Q: A helical surface has most of its backbone hydrogen bonds already satisfied, so a binder must largely work with the side chains, some greasy, some polar and some charged. How does a nanobody manage that on Mobilization protein from Planktothrix?

The target is: MKNPTKFQNQSKLKRIDVRVSEAELLLLQQYSTERQLSISEYVRRCSLSRNLPRPPTHSSKTTLSILVSKLIEELSALNTIARSSNHPDISERAVSIAQLLSEISQVSL

The starting nanobody is: DVQLQASGGGSVQAGGSLRLSCVASQNIFSNYLSGWYRQVPGSQRERVALILYAFIQYAGSVEGRFTISRDNAKNSIYLQMNNLKPEDSAVYYCRAQRGRDYWGQGTQVTVSS

The two are predicted to dock like this:
Amino acid sequence: MKNPTKFQNQSKLKRIDVRVSEAELLLLQQYSTERQLSISEYVRRCSLSRNLPRPPTHSSKTTLSILVSKLIEELSALNTIARSSNHPDISERAVSIAQLLSEISQVSL
Amino acid sequence: DVQLQASGGGSVQAGGSLRLSCVASQNIFSNYLSGWYRQVPGSQRERVALILYAFIQYAGSVEGRFTISRDNAKNSIYLQMNNLKPEDSAVYYCRAQRGRDYWGQGTQVTVSS
């Protein structure tokens, strides 16, 4: 004997609104695009397929790390030019900038 | 805390080669300014080589003879020293900077003429 204690409703899709910072929006755009999903679908899948865990910790720190890495690549290129042009004073400025970039990557957010 | 262990020093004749290794107790070299310094008794430590991602810098006195490298899987940095000269004789220290300075205990390099 079957007892239908639960009743499934087909309902219209509902909307939720979530406030995010500008940095959070950029990360959501990146993560969803990497998976070829809309932001809405990305959020839905992450929220429902995983128990509401704390958000991934790679938000601000991961973005900062990526930016620091790109800046170091540009600094390395400038340092190469400075060395080939025999400008040791410029090469020493590059070391100072590299140290500052390393310190920036260590800032706690 | 992070601990750095330097090794690979020794005695060689001028023109010889040595390879120094520095192993960290945890991942520090992959994204923190690191490098090699050397010190002769009675003098201050001098910078020999630096590495931060793709950024590499050498002291002018060693450029072309020394090569710094990193192996992130082994938490290590290296200094390949070729065409060694007596003036390269010193204690070599590895350094990594993460909020503070971490220094290895040093490894002696002695180059005889």

A: We can compare each mutant with the current lead, the best design so far. The structures, and every verdict on whether binding rises, falls or holds, are computed rather than measured. Numbering is sequential along each chain, not by an antibody scheme, and all mutations are in the binder.

Q: F55, in CDR2, lies against target L75, N79, A94, V95 and A98. Is F55H an upgrade over the starting design?

A: No, it is a predicted downgrade. The mutant has no reliable placement on the target, so its contacts are unknown. Histidine is probably too polar for this mostly hydrophobic patch.

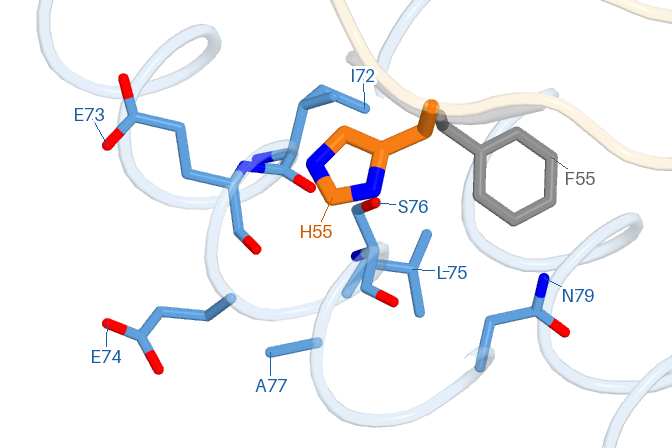
F55H is overlaid on the earlier pose, with the old side chain gray, the new one orange and target residues, including L75, S76 and N79, blue. Throughout, dashed lines are the polar contacts of just the one model drawn; the discussion ignores those that don't recur across predictions.

Q: Binder Y53 touches target I72. Does changing it along with F55, as Y53R/F55Y, strengthen binding?

A: No, predicted binding stays about the same. R53 keeps I72 and hydrogen-bonds to target S69, while Y55 stays in the patch, trading target V95 for S76. A gain could be masking a loss, but neither mutation is isolated, and neither is kept.

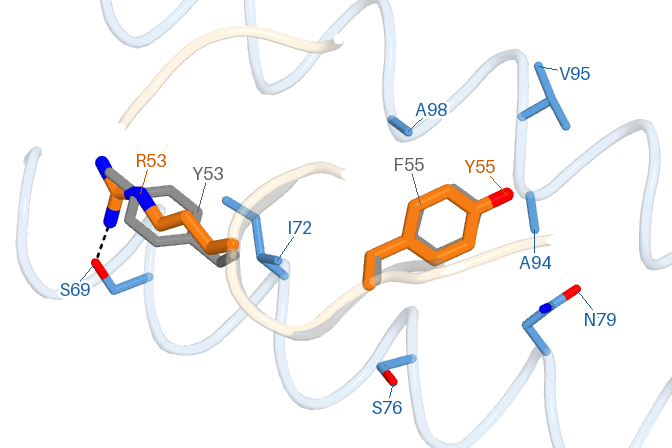
Y53R/F55Y is shown with target S69, I72, S76, N79 and V95.

Q: Binder Y32 rests on target Q106, and binder L52 on target I72, A98 and S102. With Y32T/L52T, does binding drop?

A: Yes, it is predicted to drop, and no dependable pose emerges. Threonine may be too short to replace one or both side chains.

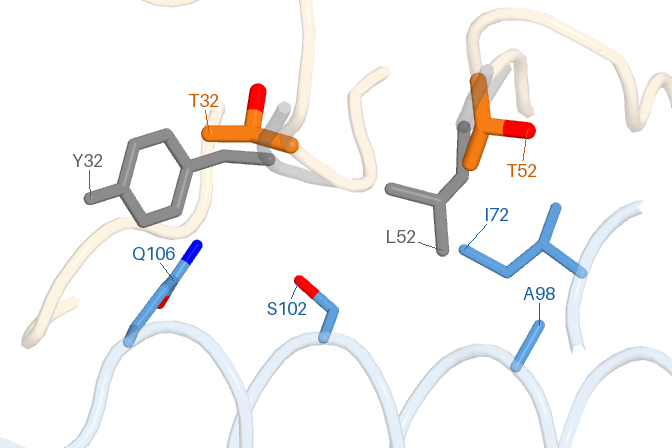
Y32T/L52T is shown with target I72, A98, S102 and Q106.

Q: Binder Q57 hydrogen-bonds to the backbone of target S91 and touches V95. Does Q57Y strengthen the binder's hold?

A: Yes, it strengthens predicted binding, and this mutant becomes the current lead. Y57 lies across target S91, E92 and V95 and hydrogen-bonds to E92, while binder F55 gains contact with target S76. Tyrosine probably suits this mixed surface by offering both a broad ring and a polar tip.

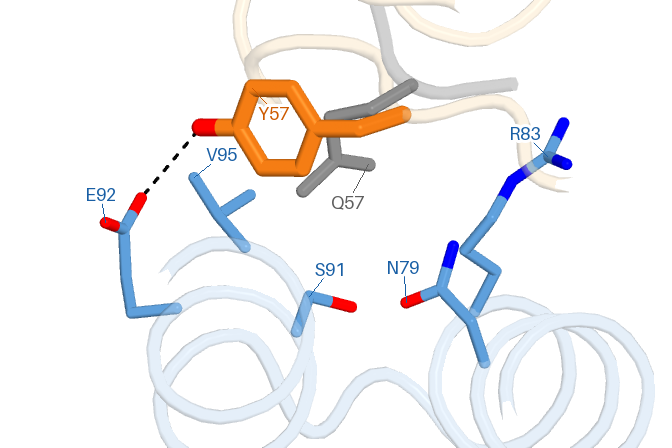
Q57Y is shown with target S91, E92 and V95.

Q: Binder Y32 and Q97 both meet target Q106, the latter through a backbone hydrogen bond. Is Y32T/Q97S an improvement?

A: No, modelled binding is neither better nor worse, so the lead stands. Both new residues only graze target S102 and Q106, with S97 also brushing Q99, and binder L52 gains contact with S102. Since Y32T is tolerated here, L52T looks the likelier cause of the earlier loss.

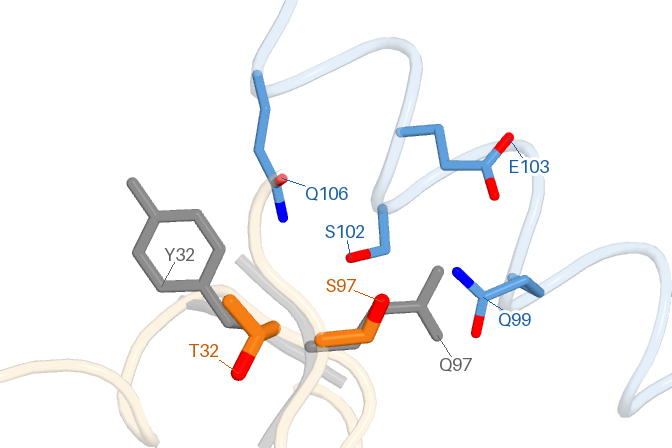
Y32T/Q97S is shown with target Q99, S102, E103 and Q106.

Q: Binder I56 and G99 make backbone hydrogen bonds to target N79 and Q106, respectively. Is I56L/G99D worth pursuing?

A: No, it is predicted to bind worse. Both bonds survive, so the contacts do not explain it. Losing glycine's flexibility or bringing a negative charge toward target E103 might be responsible.

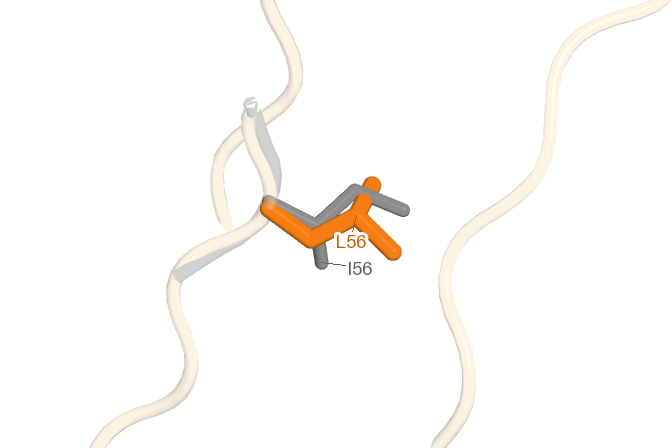
I56L is shown with no target residue close enough to be drawn.

Q: L33, in CDR1, touches target Q99. Is L33Y an upgrade over the current lead?

A: No, it is a sideways move in the predictions and is not kept. Y33 reaches target A98 as well as Q99, but binder Q97 loses its backbone bond to target Q106. The two effects may cancel.

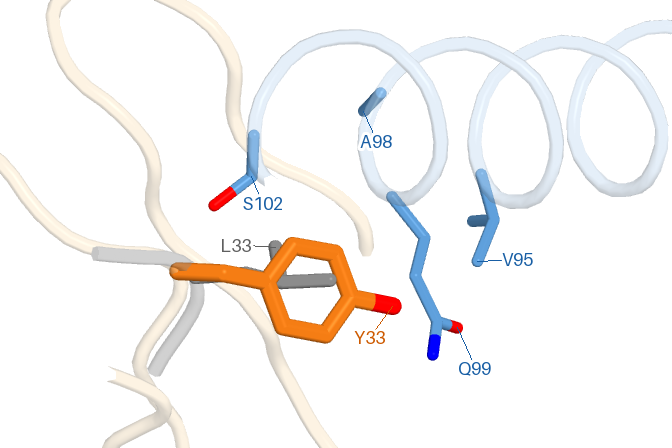
L33Y is shown with target V95, A98, Q99 and S102.

Q: Binder N31 has no lasting contact, while Y58 leans on target R83. Does N31H/Y58P strengthen binding?

A: No, computed binding gets far weaker. H31 skims target S105 and P58 still meets R83, so the contacts say little. Proline removes a backbone NH and could distort the strand next to binder Y57, though its effect is not isolated.

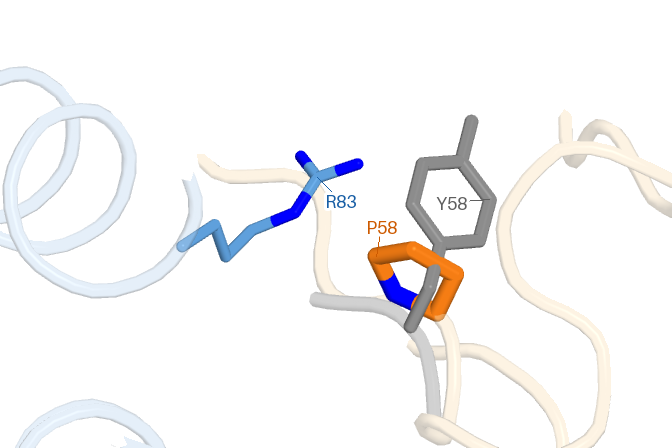
Y58P is shown with target R83.

Q: Take G99K alone, at the CDR3 glycine whose backbone bonds to target Q106. Does binding drop?

A: Yes, the prediction is a drop. K99 finds no steady partner, and binder Y58 loses target R83, although binder L52 gains target S102. A side chain here may disturb a loop shape that glycine allows.

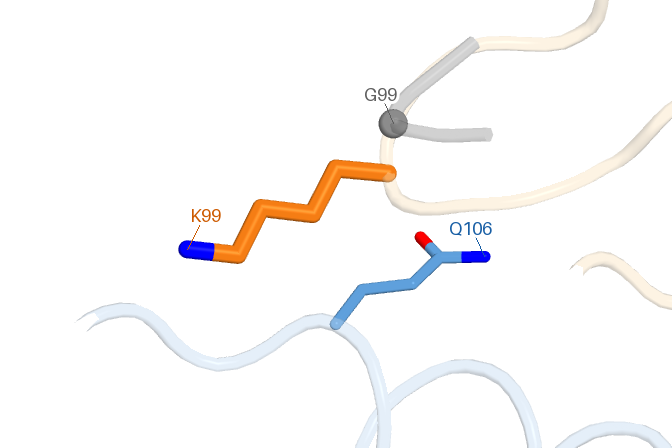
G99K is shown with target Q106.

Q: Does an uncharged replacement for that glycine, G99Q, strengthen the hold?

A: No, predicted binding gets weaker. The new glutamine bonds to the backbone of target E103, and binder R98 to the backbones of target S102 and S105. However, binder Y32 and Q97 lose target Q106, and binder Y58 loses target R83. Acidic, basic and neutral replacements all appear in poorer mutants, which suggests that glycine itself matters more than charge.

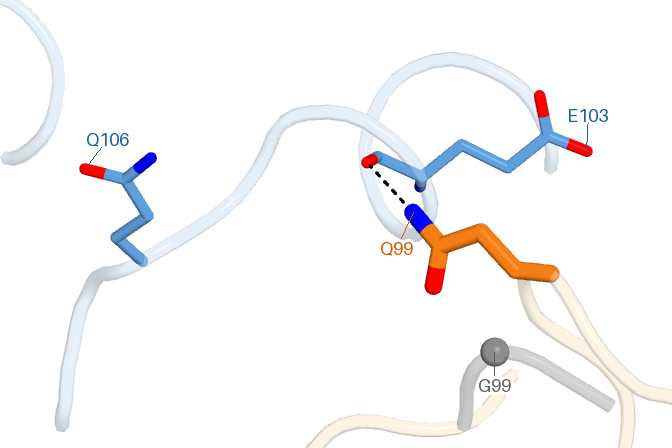
G99Q is shown with target E103 and Q106.

Q: Binder Y57 covers target S91, E92 and V95 and bonds to E92. Does Y57V represent an improvement?

A: No, a predicted regression. V57 reaches only V95, and binder Y58 loses target R83. Valine is hydrophobic, but apparently lacks the reach and the hydroxyl that make tyrosine useful here.

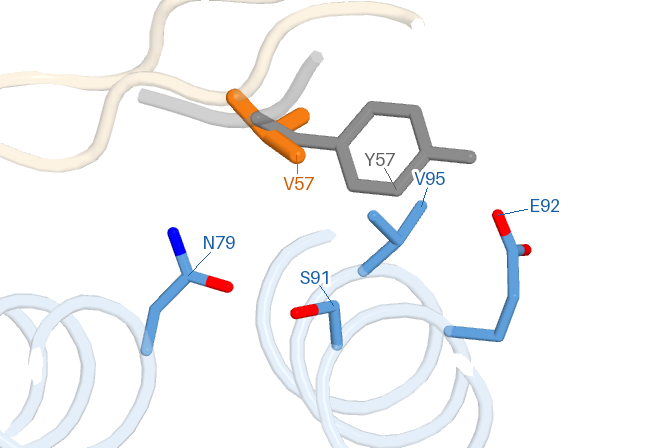
Y57V is shown with target N79, S91, E92 and V95.

Q: Binder L33 touches target Q99, and binder L50 touches target V95. Is L33Y/L50V worth pursuing?

A: Yes, it is predicted to bind far better, and it becomes the current lead, retaining Q57Y. Y33 spreads over target V95, A98 and Q99, hydrogen-bonds to Q99 and makes a backbone bond to S102. V50 keeps V95, and binder L52 gains S102.

Q: Why does Y33 behave differently this time?

A: The smaller valine plausibly leaves room for the ring to settle. L50V is not tested alone, so its own share is unknown, but a mutation that is neutral singly can evidently belong to a much better pair.

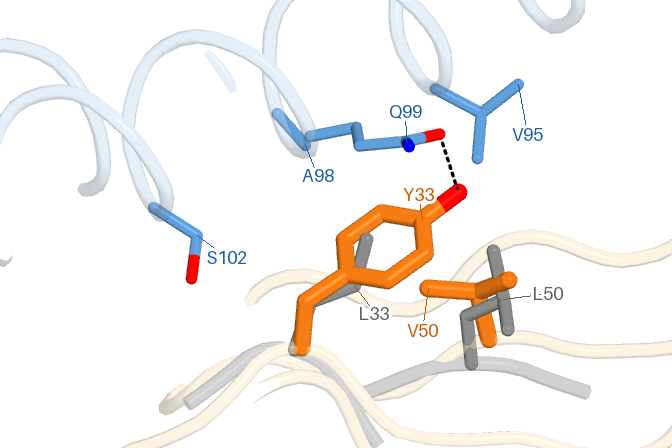
L33Y/L50V is shown with target V95, A98, Q99 and S102.

Q: Binder Y57 still sits on target S91, V95 and the acidic E92. Is Y57R an upgrade?

A: No, it is a large predicted downgrade, with no trustworthy pose. An opposite charge nearby does not guarantee a useful salt bridge. Binder R47 already pairs with E92, so another arginine may crowd it while giving up the ring's packing.

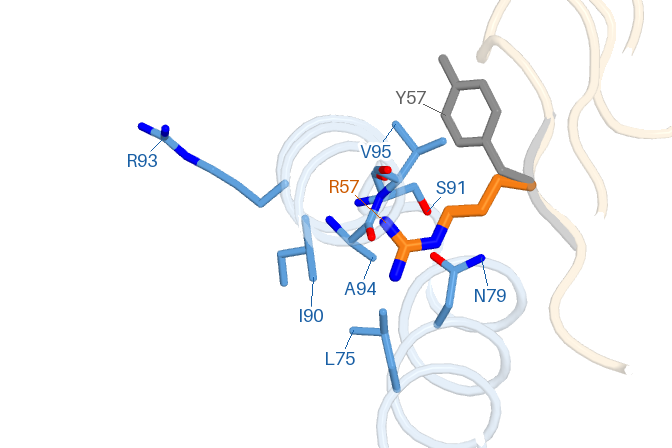
Y57R is overlaid on the earlier pose near target S91, R93, A94 and V95.

Q: Binder Y33 covers target V95, A98 and Q99, and binder L52 spans target I72, A98 and S102. Does Y33N/L52P strengthen binding?

A: No, modelled binding gets far weaker, and the binder cannot be placed with confidence. Asparagine lacks the ring's surface and proline may bend CDR2; either could be responsible.

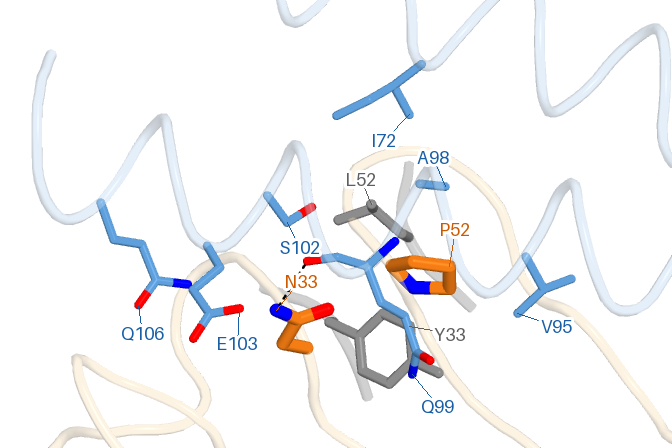
Y33N/L52P is shown with target I72, V95, A98, Q99 and S102.

Q: L52Q/Y58V changes that same leucine and the tyrosine resting on target R83. Does binding drop?

A: Yes, it is predicted to drop sharply. Q52 retains only target I72, V58 hardly reaches R83, and binder E63 no longer packs against R83. New contacts elsewhere, with target S69 and S102, do not compensate. Poorer packing at either mutated position is a plausible cause.

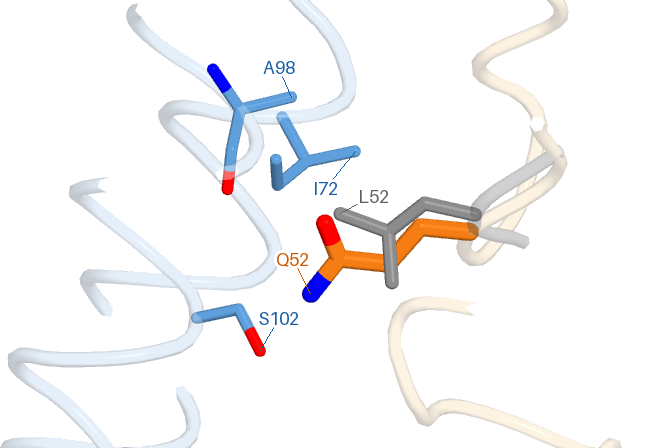
L52Q is shown with target I72, A98 and S102.

Q: Binder F55 nestles among target L75, S76, N79, A94, V95 and A98, with binder Y58 on target R83. Does F55Y/Y58H strengthen the hold?

A: No, computed binding gets far weaker. Y55 keeps most of the patch and hydrogen-bonds to S76 and V95, but H58 has no stable contact and binder A54 loses its backbone bond to S76. F55Y is tolerated alongside Y53R, which casts suspicion on Y58H, although that comparison involves a different lead.

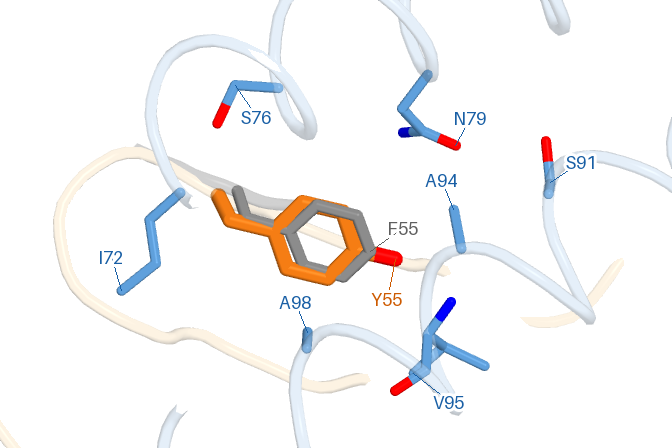
F55Y is shown with target S76, N79, A94, V95 and A98.

Q: In that same patch, is F55L alone an improvement?

A: No, a large predicted regression. L55 touches only target L75 and S76, and binder Y33, R47 and L52 each lose a contact too. Hydrophobicity alone seems insufficient: the ring probably bridges the two helices and seats its neighbours.

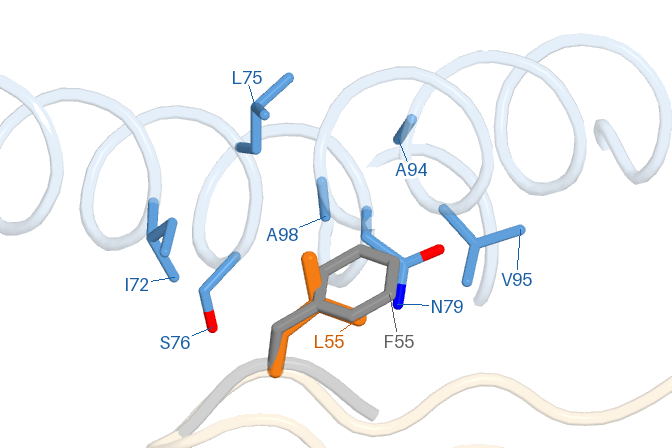
F55L is shown with target L75, S76, N79, A94, V95 and A98.

Q: Binder I56 bonds through its backbone to target N79, and binder Y58 lies against target R83. Is I56L/Y58F worth pursuing?

A: Not for binding, which is predicted to be unchanged, so the lead stands. Both contacts persist, suggesting that position 58 can do without its hydroxyl. Tolerance of I56L also points toward G99D as the trouble in I56L/G99D.

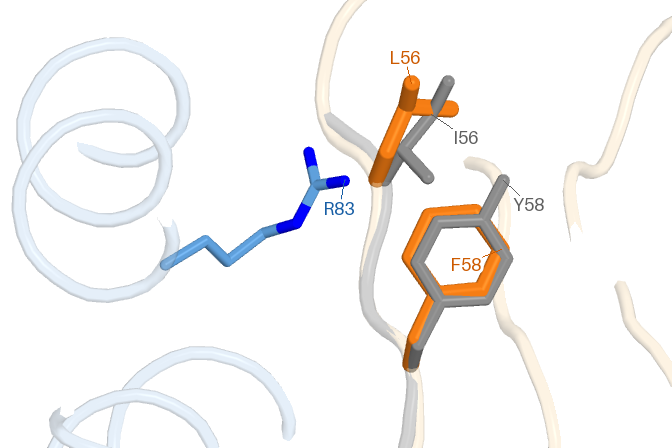
I56L/Y58F is shown with target R83.

Q: Which design comes out best overall?

A: The one carrying L33Y/L50V/Q57Y. It is predicted to bind far better than the start, with a confidently modelled interface.

Its sequence is: DVQLQASGGGSVQAGGSLRLSCVASQNIFSNYYSGWYRQVPGSQRERVAVILYAFIYYAGSVEGRFTISRDNAKNSIYLQMNNLKPEDSAVYYCRAQRGRDYWGQGTQVTVSS

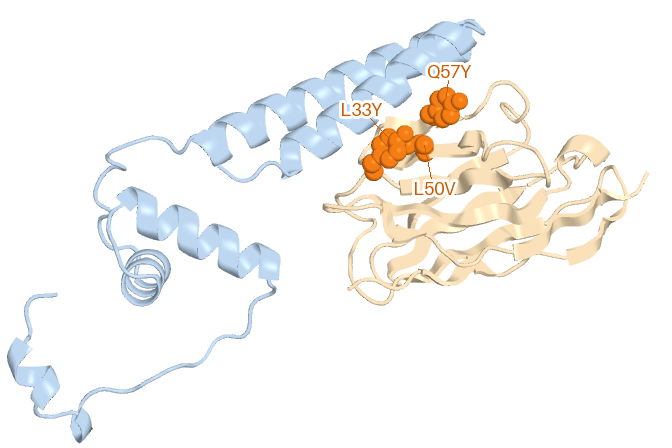
The whole final complex is shown with the target pale blue, the binder pale orange and the side chains that differ from the start as orange spheres.

Q: What does this target want from a binder?

A: The predictions favor a hydrophobic centre, with an aromatic ring at binder position 55 spanning target L75, A94, V95 and A98, and probably leucine at binder 52 against target I72 and A98. Around it they favor tyrosines that both pack and hydrogen-bond: Y57 at target E92, and Y33, paired with the smaller V50, at target Q99.

At the edges, they favor tyrosine or phenylalanine at binder 58 against target R83, and glycine at binder 99 beside target Q106. The best design also keeps salt bridges from binder R47 and E63 to target E92 and R83, though no mutation tests them. The predictions argue against histidine or leucine at 55, valine or arginine at 57, and added side chains at 99. With less certainty, because those mutations come in pairs, they also argue against polar residues at 52 and proline in CDR2.